# Nanobody substitutions against a Streptosporangium TIGR03086 family protein

The surface this nanobody covers is a cluster of helices bordered by loops and short strands, mixing acidic side chains with methionines and aromatics. It belongs to a TIGR03086 family protein from Streptosporangium.

Target sequence: MDVHSVAAMEFHELMREAAQGAVTVVEGVKPDSLGDPTPCDDWNVGALIEHLVTWAGHGSELAARKEPFDGTPYQADVAEQLERTAAAWGETGALEGTSYMAMAEMPSLVVAKLYLTELVVHGWDLARATGQEPVVSEELAAATLEAVTMTAEQGRAYGILGPEVTVPASASTLDRALAMSGRDPYPS

Starting nanobody: EVQLVESGGGVVQPGGSLRLSCAASGFTSSDLDSYWYRQAAGIERELIARISYNGKISYVDSVKGRFTISRDNSENTMYLQMNSLRAEDTGLYYCAKGPGPHNPIFFIIWGQGTLVTVSS

Structure prediction before any mutation:
């Protein structure tokens, strides 16, 4: 059995779950909520959806095919784009070698984990902003925590990211991932 | 192709001023933030200023009140006005683009750097 074949199928299923979860949340957004604030202080609900489609959708699909992305805003049906994106990461060779986050070259598996994180954490941002409850499996939450931890360490080393939010010892795996990314999973 | 190109570095006396430019060619001004870093000899790169894609600005304490970040979106160019320069401001100055602090991930796109020397 090819080790890459087994790993690609398992990660592809995590990406599909993350994509489906994000789609569910986006489809639950009401048109009159598009102007509402989110946990991302620079983005209202509509802007965050556009960010997701542009990066976690289109940019991620390009990355699965080893193509750089210049960040040009992208419009697409969210469900169709995220389904294409998840399928692209399941293609032979997508997780091997190097690819790009925007124009920054890095291992393909790292890029895939960063885009998984975009789907899960921003899916939570949208759900929180719109009164929805995200559904995230323990396996997906654990993968997200791993990826966010890697990203936060690098972001802190460059002085960009602020400190981790403190959570109780009893916090769920997802809540730990959110806190590592600087979100307060327990806002009043 | 995407490039960040700094210019405006040079030699200046203490108390003097310089204006650095960062031109982004082949790059869209999507929802990425823009940053200035500096690197003195033997020291790690230090973040000194940030402007978010929607215009929010921050500085580190050591340059606050002396340096001003700005941008011209019509020319896809960011600037750093550096006043009251001191010997400790000497170093390579880099512009960069990357996600803002509210994003759950980190990556960074670097320029090549421009040298600023403050000497008497």
């Amino acid at each position: 059995m090819d080790v890459h074949s087994v790993a690609a199928m398992e990660f592809h299923e995590l990406m599909r779950e993350a994509a489906q979860g994000a789609v569910t949340v986006v489809e639950g957004v009401k048109p009159d909520s598009l102007g509402d604030p989110t946990p991302c202080d620079d983005w209202n609900v509509g802007a965050l959806i556009e960010h997701l489609v542009t990066w976690a959708g289109h940019g991620s699909e390009l990355a699965a095919r080893k193509e750089p992305f210049d960040g040009t805003p992208y419009q697409a049906d969210v469900a169709e784009q995220l389904e294409r994106t998840a399928a692209a990461w399941g293609e032979t060779g997508a997780l091997e070698g190097t690819s790009y986050m925007a124009m920054a070259e890095m291992p393909s598996l790292v890029v895939a984990k960063l885009y998984l994180t975009e789907l899960v954490v921003h899916g939570w941002d949208l759900a929180r902003a719109t009164g929805q409850e995200p559904v995230v499996s323990e396996e997906l939450a654990a993968a997200t925590l791993e990826a966010v931890t890697m990203t936060a360490e690098q972001g802190r080393a460059y002085g960009i990211l602020g400190p981790e939010v403190t959570v109780p010892a009893s916090a769920s795996t997802l809540d730990r991932a959110l806190a590592m990314s600087g979100r307060d999973p327990y806002p009043s | 192709e995407v490039q960040l190109v700094e210019s405006g570095g040079g030699v200046v006396q203490p108390g003097g001023s310089l204006r650095l430019s960062c031109a982004a060619s082949g790059f869209t001004s999507s929802d990425l933030d823009s940053y200035w870093y500096r690197q003195a000899a033997g020291i790690e790169r230090e973040l000194i200023a940030r402007i978010s894609y929607n215009g929010k600005i921050s500085y580190v304490d050591s340059v606050k009140g002396r340096f001003t970040i700005s941008r011209d979106n019509s020319e896809n160019t960011m600037y750093l006005q550096m006043n009251s320069l001191r010997a400790e401001d000497t170093g390579l100055y880099y512009c960069a683009k990357g996600p803002g602090p509210h994003n759950p991930i980190f990556f960074i796109i670097w320029g090549q750097g421009t040298l600023v020397t403050v000497s008497s």

Numbering is sequential along each chain and follows no antibody scheme. However plausible they look, the structures and binding effects are all computed, not measured.

## I105->P

Predicted affinity declines from the starting design with I105->P. The CDR3 isoleucine lies against target M101, L114, T117 and E118, whereas proline keeps only M101 and E118. Binder P104 also loses target E118 and H122, so thinner packing probably explains the decline.

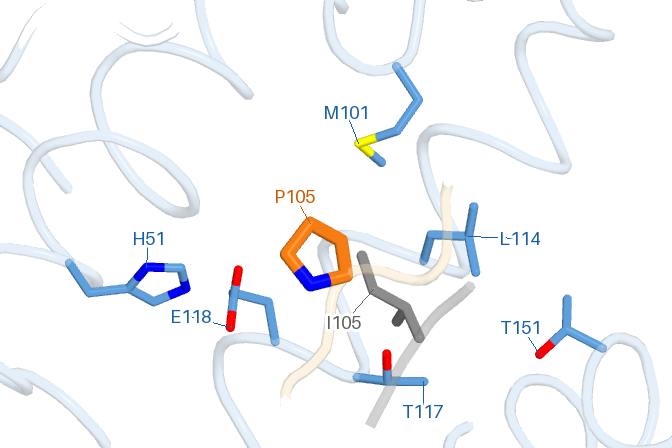
I105->P, with the old side chain gray, the new one orange, and target residues including M101, L114 and E118 blue. Dashes in these pictures mark polar contacts in a single prediction; the text counts only contacts that most of the models share.

## P101->G, P104->N and I105->P

The modelled grip tightens with P101->G, P104->N and I105->P, making this variant the current lead. The pose shifts: binder G101 hydrogen-bonds through its backbone to target R183, position 104 largely leaves the target's T117–H122 helix, and position 105 moves to target Q154 and G155. Relocating the prolines may reshape CDR3, though no single substitution can take the credit.

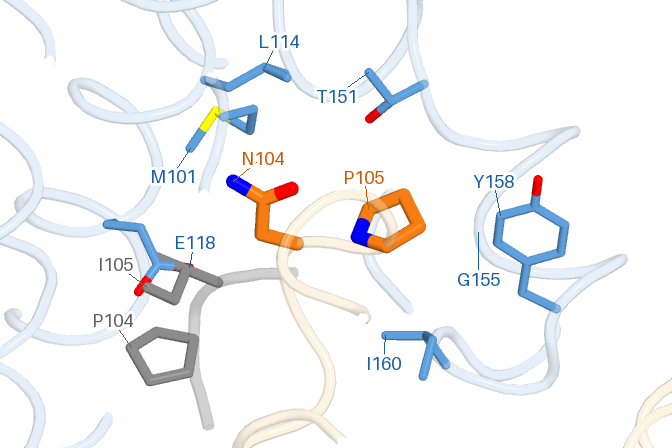
I105->P and P104->N near target M101, E118 and G155, with the old binder laid onto the new pose.

## S29->V, N104->P and P105->F

The calculation places S29->V, N104->P and P105->F far below the current lead. The valine only grazes target G71, while proline returns to the T117–H122 helix and phenylalanine meets target H51, M101, L114 and E118. Binder P99 loses target H51 and W55, and the pose seems to slip back toward its starting arrangement.

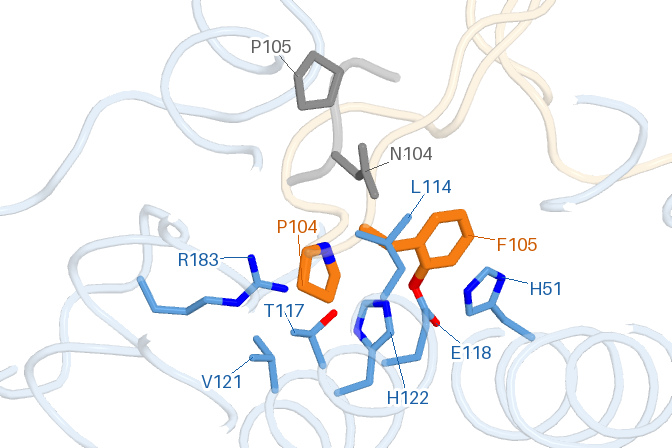
P105->F and N104->P near target H51, E118 and H122, with the old binder laid onto the new pose.

## S52->Y, F107->V and I109->Y

The binder receives S52->Y, F107->V and I109->Y, and predicted binding falls sharply. In the current lead, the serine touches target D42, the isoleucine touches M103, and the phenylalanine spans H51, W55, M101, Y115 and E118. The variant cannot be placed reliably, so crowding and lost aromatic packing are only guesses.

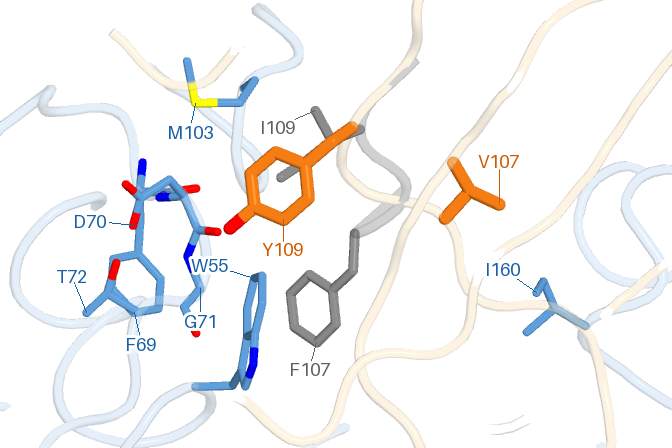
F107->V and I109->Y near target W55, D70 and M103, with the variant laid onto the earlier pose.

## R50->E, F106->N and I109->V

If we introduce R50->E, F106->N and I109->V, we expect much looser binding. Glutamate replaces a salt bridge to target D42 with a nearby like charge. Asparagine keeps target M101 and M106 but loses L114, T151 and Q154, and valine lets go of M103. Both repulsion and lost packing plausibly contribute.

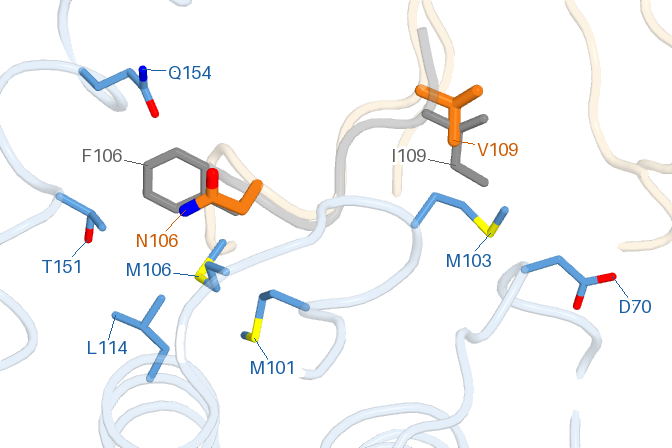
F106->N and I109->V beside target M101, M103, M106 and L114.

## G100->D

Computed affinity stays about level with G100->D, which is not carried forward. Glycine only brushes target D42 and W43, whereas aspartate contacts W43 and H51 and hydrogen-bonds to H122. Its proximity to target E118, and the loss of binder G101's bond to target R183, may cancel those gains.

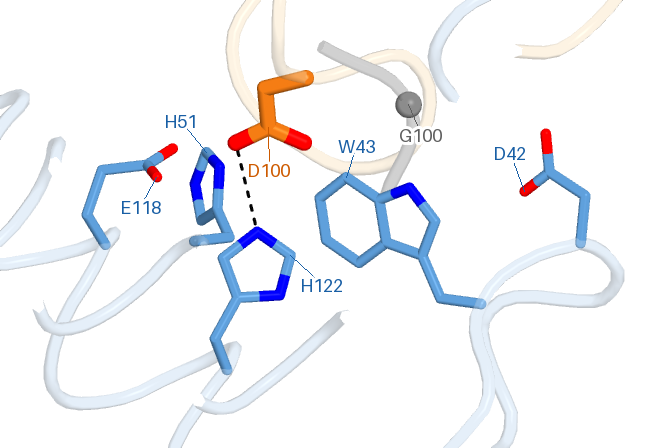
G100->D among target W43, H51, E118 and H122.

## K56->R

The predicted grip tightens with K56->R, which joins the current lead. This CDR2 position trades a salt bridge with target D41 for one with D42, and binder H102 gains packing against target C40 and D41. Arginine's broader charged group may fit this acidic loop better.

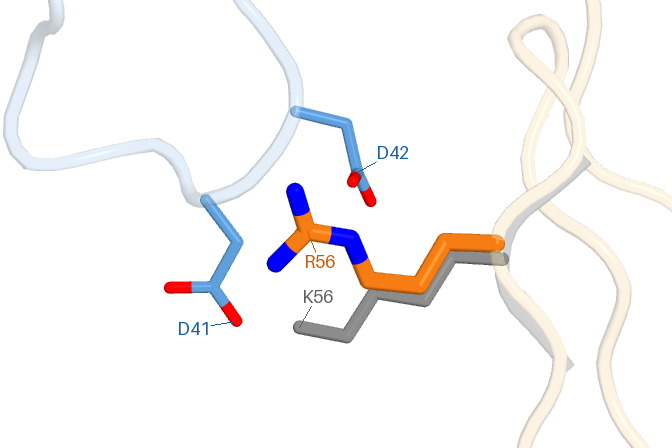
K56->R beside target D41 and D42.

## H102->G, N104->P and P105->Y

Modelling puts H102->G, N104->P and P105->Y far beneath the current lead. Glycine retains the backbone bond to target R183 but loses histidine's contacts with C40, D41 and I160. The pose shifts, with proline again on the target's T117–H122 helix and tyrosine hydrogen-bonding to E118, apparently too little compensation.

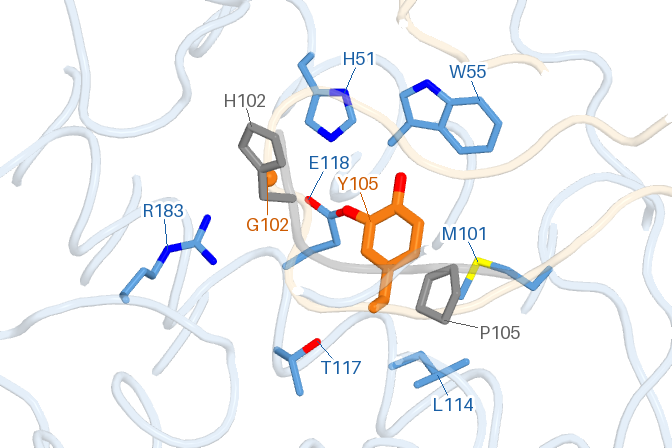
H102->G and P105->Y with target L114, E118 and R183.

## Y53->R, N103->L and I108->L

We make Y53->R, N103->L and I108->L, and computed binding improves, so all three enter the current lead. Position 103 exchanges hydrogen bonds to target T117 and E118 for packing across E118, V121 and H122. Position 53 gives up its packing against target D42 and W43, while 108 keeps Y158 and I160. A better nonpolar fit at 103 is a reasonable explanation, but it is not isolated.

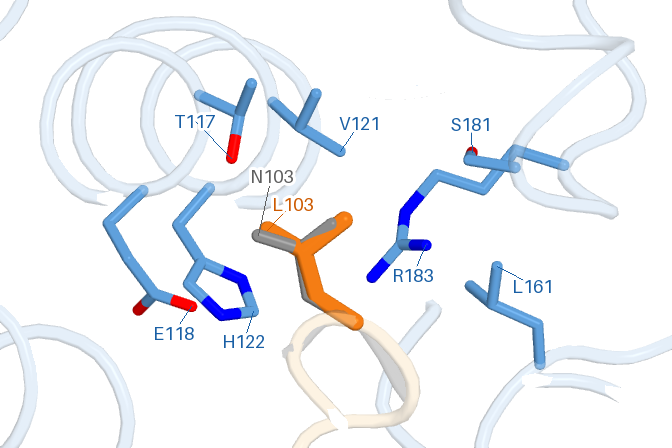
N103->L against target T117, E118, V121 and H122.

## R56->Y, L103->Y and L108->F

With R56->Y, L103->Y and L108->F, we should expect far weaker binding. Position 56 loses its salt bridges, which by now involve both target D41 and D42. Binder Y103 reaches target V148, L161 and S181 but leaves E118 and H122, and binder F108 loses target Y158. The added reach seems not to repay these losses.

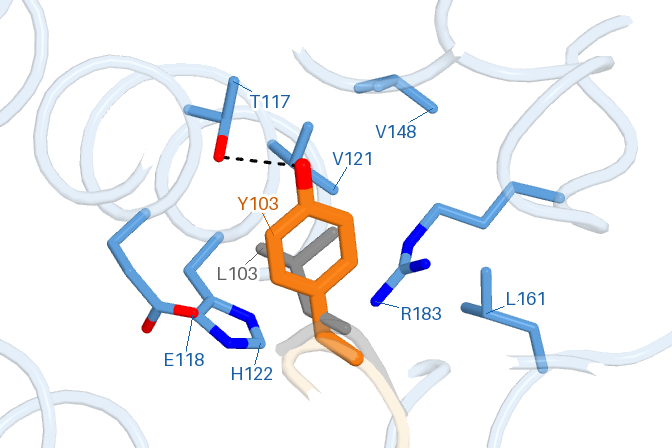
L103->Y among target T117, V121, V148 and L161.

## P99->Y, H102->E and L103->M

Predicted affinity drops steeply with P99->Y, H102->E and L103->M. Tyrosine loses position 99's backbone bond to target W43 and its contact with H51. Glutamate puts negative charge beside target D41, where histidine makes a hydrogen bond. Methionine retains leucine's partners, so the other two substitutions look likelier causes.

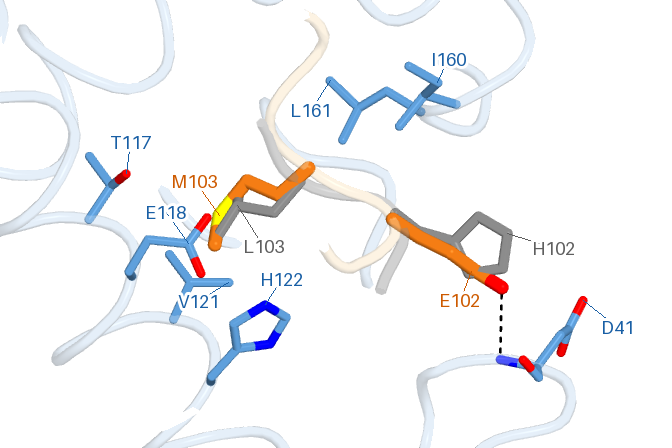
L103->M and H102->E with target D41, E118, V121 and H122.

## G101->P, L103->N and P105->F

The modelled hold loosens greatly with G101->P, L103->N and P105->F. Proline, which lacks an amide hydrogen, touches target I160 and loses the bond to R183. Asparagine leaves the target's T117–H122 helix for H51, and position 105 swings from around Q154 to W55, M101, L114 and E118. The accompanying shift in pose may account for the cost.

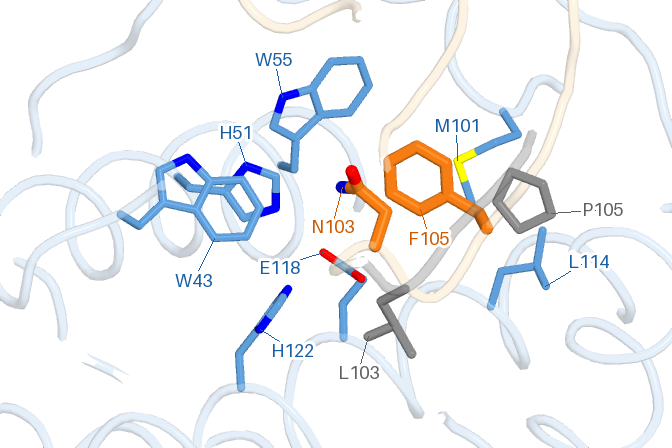
P105->F and L103->N near target H51, W55, L114 and E118.

## R53->I

The prediction places R53->I about level with the current lead, which keeps its arginine. That side chain merely skims target W43, A47 and E50, and isoleucine makes no lasting contact, suggesting that little depends on this position here.

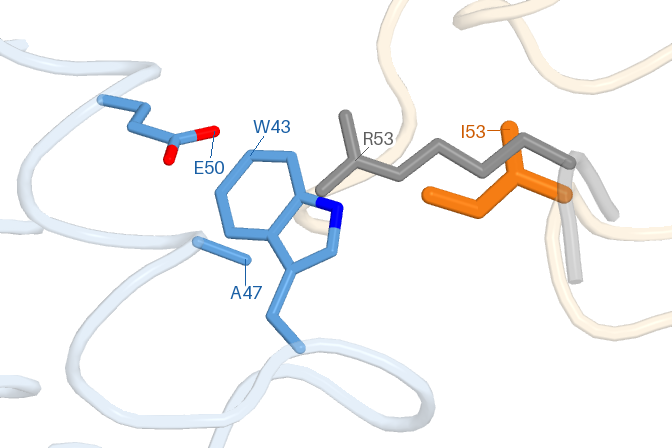
R53->I near target W43, A47 and E50.

## P105->F

P105->F is made alone, and predicted binding is essentially unchanged, so proline stays. The ring keeps target Q154, G155 and I160 and trades T151 for Y158. This tolerance suggests that the earlier losses involving phenylalanine here depend on the accompanying substitutions.

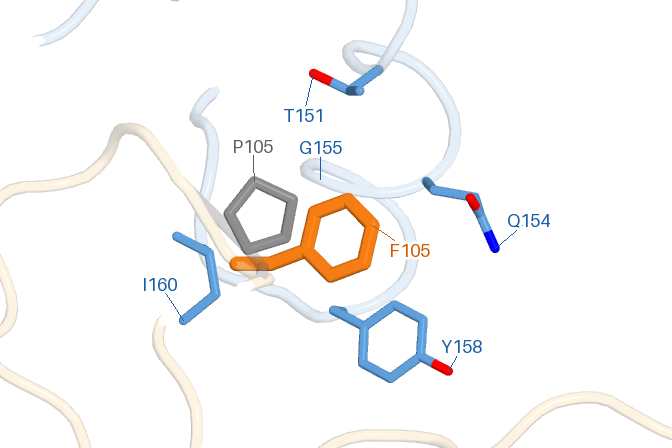
P105->F against target Q154, G155, Y158 and I160.

## D31->W, P99->L and L103->W

If we introduce D31->W, P99->L and L103->W, the expected result is much looser binding. Position 31 moves from target P73 to W55, D70 and A102, and position 99 loses H51. Binder W103 exchanges target E118, V121 and H122 for T117 and V148, while binder G101 loses its bond to target R183. The extra bulk may unsettle CDR3.

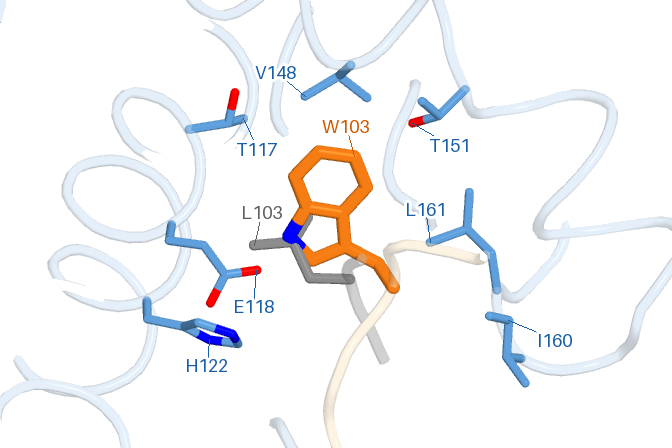
L103->W among target T117, E118, H122 and V148.

## The resulting design and the target's preferences

The best design carries Y53->R, K56->R, P101->G, N103->L, P104->N, I105->P and I108->L. It is predicted to bind far better than the start, with a confidently modelled interface.

Final sequence: EVQLVESGGGVVQPGGSLRLSCAASGFTSSDLDSYWYRQAAGIERELIARISRNGRISYVDSVKGRFTISRDNSENTMYLQMNSLRAEDTGLYYCAKGPGGHLNPFFLIWGQGTLVTVSS

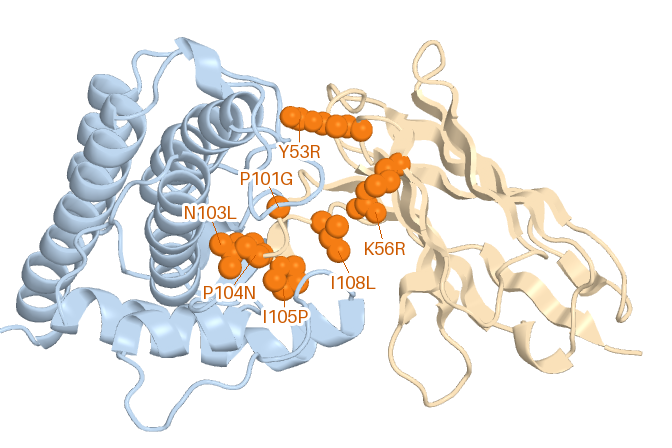
The whole final complex, with the target pale blue, the binder pale orange, and side chains that differ from the start as orange spheres.

The predictions favor an interface carried by CDR3, although most preferences are inferred from grouped substitutions. Binder G101 and H102 make backbone bonds to target R183, and the histidine also engages D41. A medium-sized nonpolar side chain, leucine, suits position 103 against target V121 and H122. Aromatics at binder 106 and 107 cover the surface around target M101, while binder P99 rests on target H51 and W55. Binder Y37, L108 and W110 gather around target Y158.

The target's D41–D42 loop favors positive charge, with arginine predicted to outperform lysine at binder 56. Binder 53 accepts arginine or isoleucine, and 105 accepts proline or phenylalanine in the rearranged loop. The predictions argue against acids at binder 50 or 102, proline at 101 or 104, large aromatics at 103, and smaller side chains at 102, 106 or 107.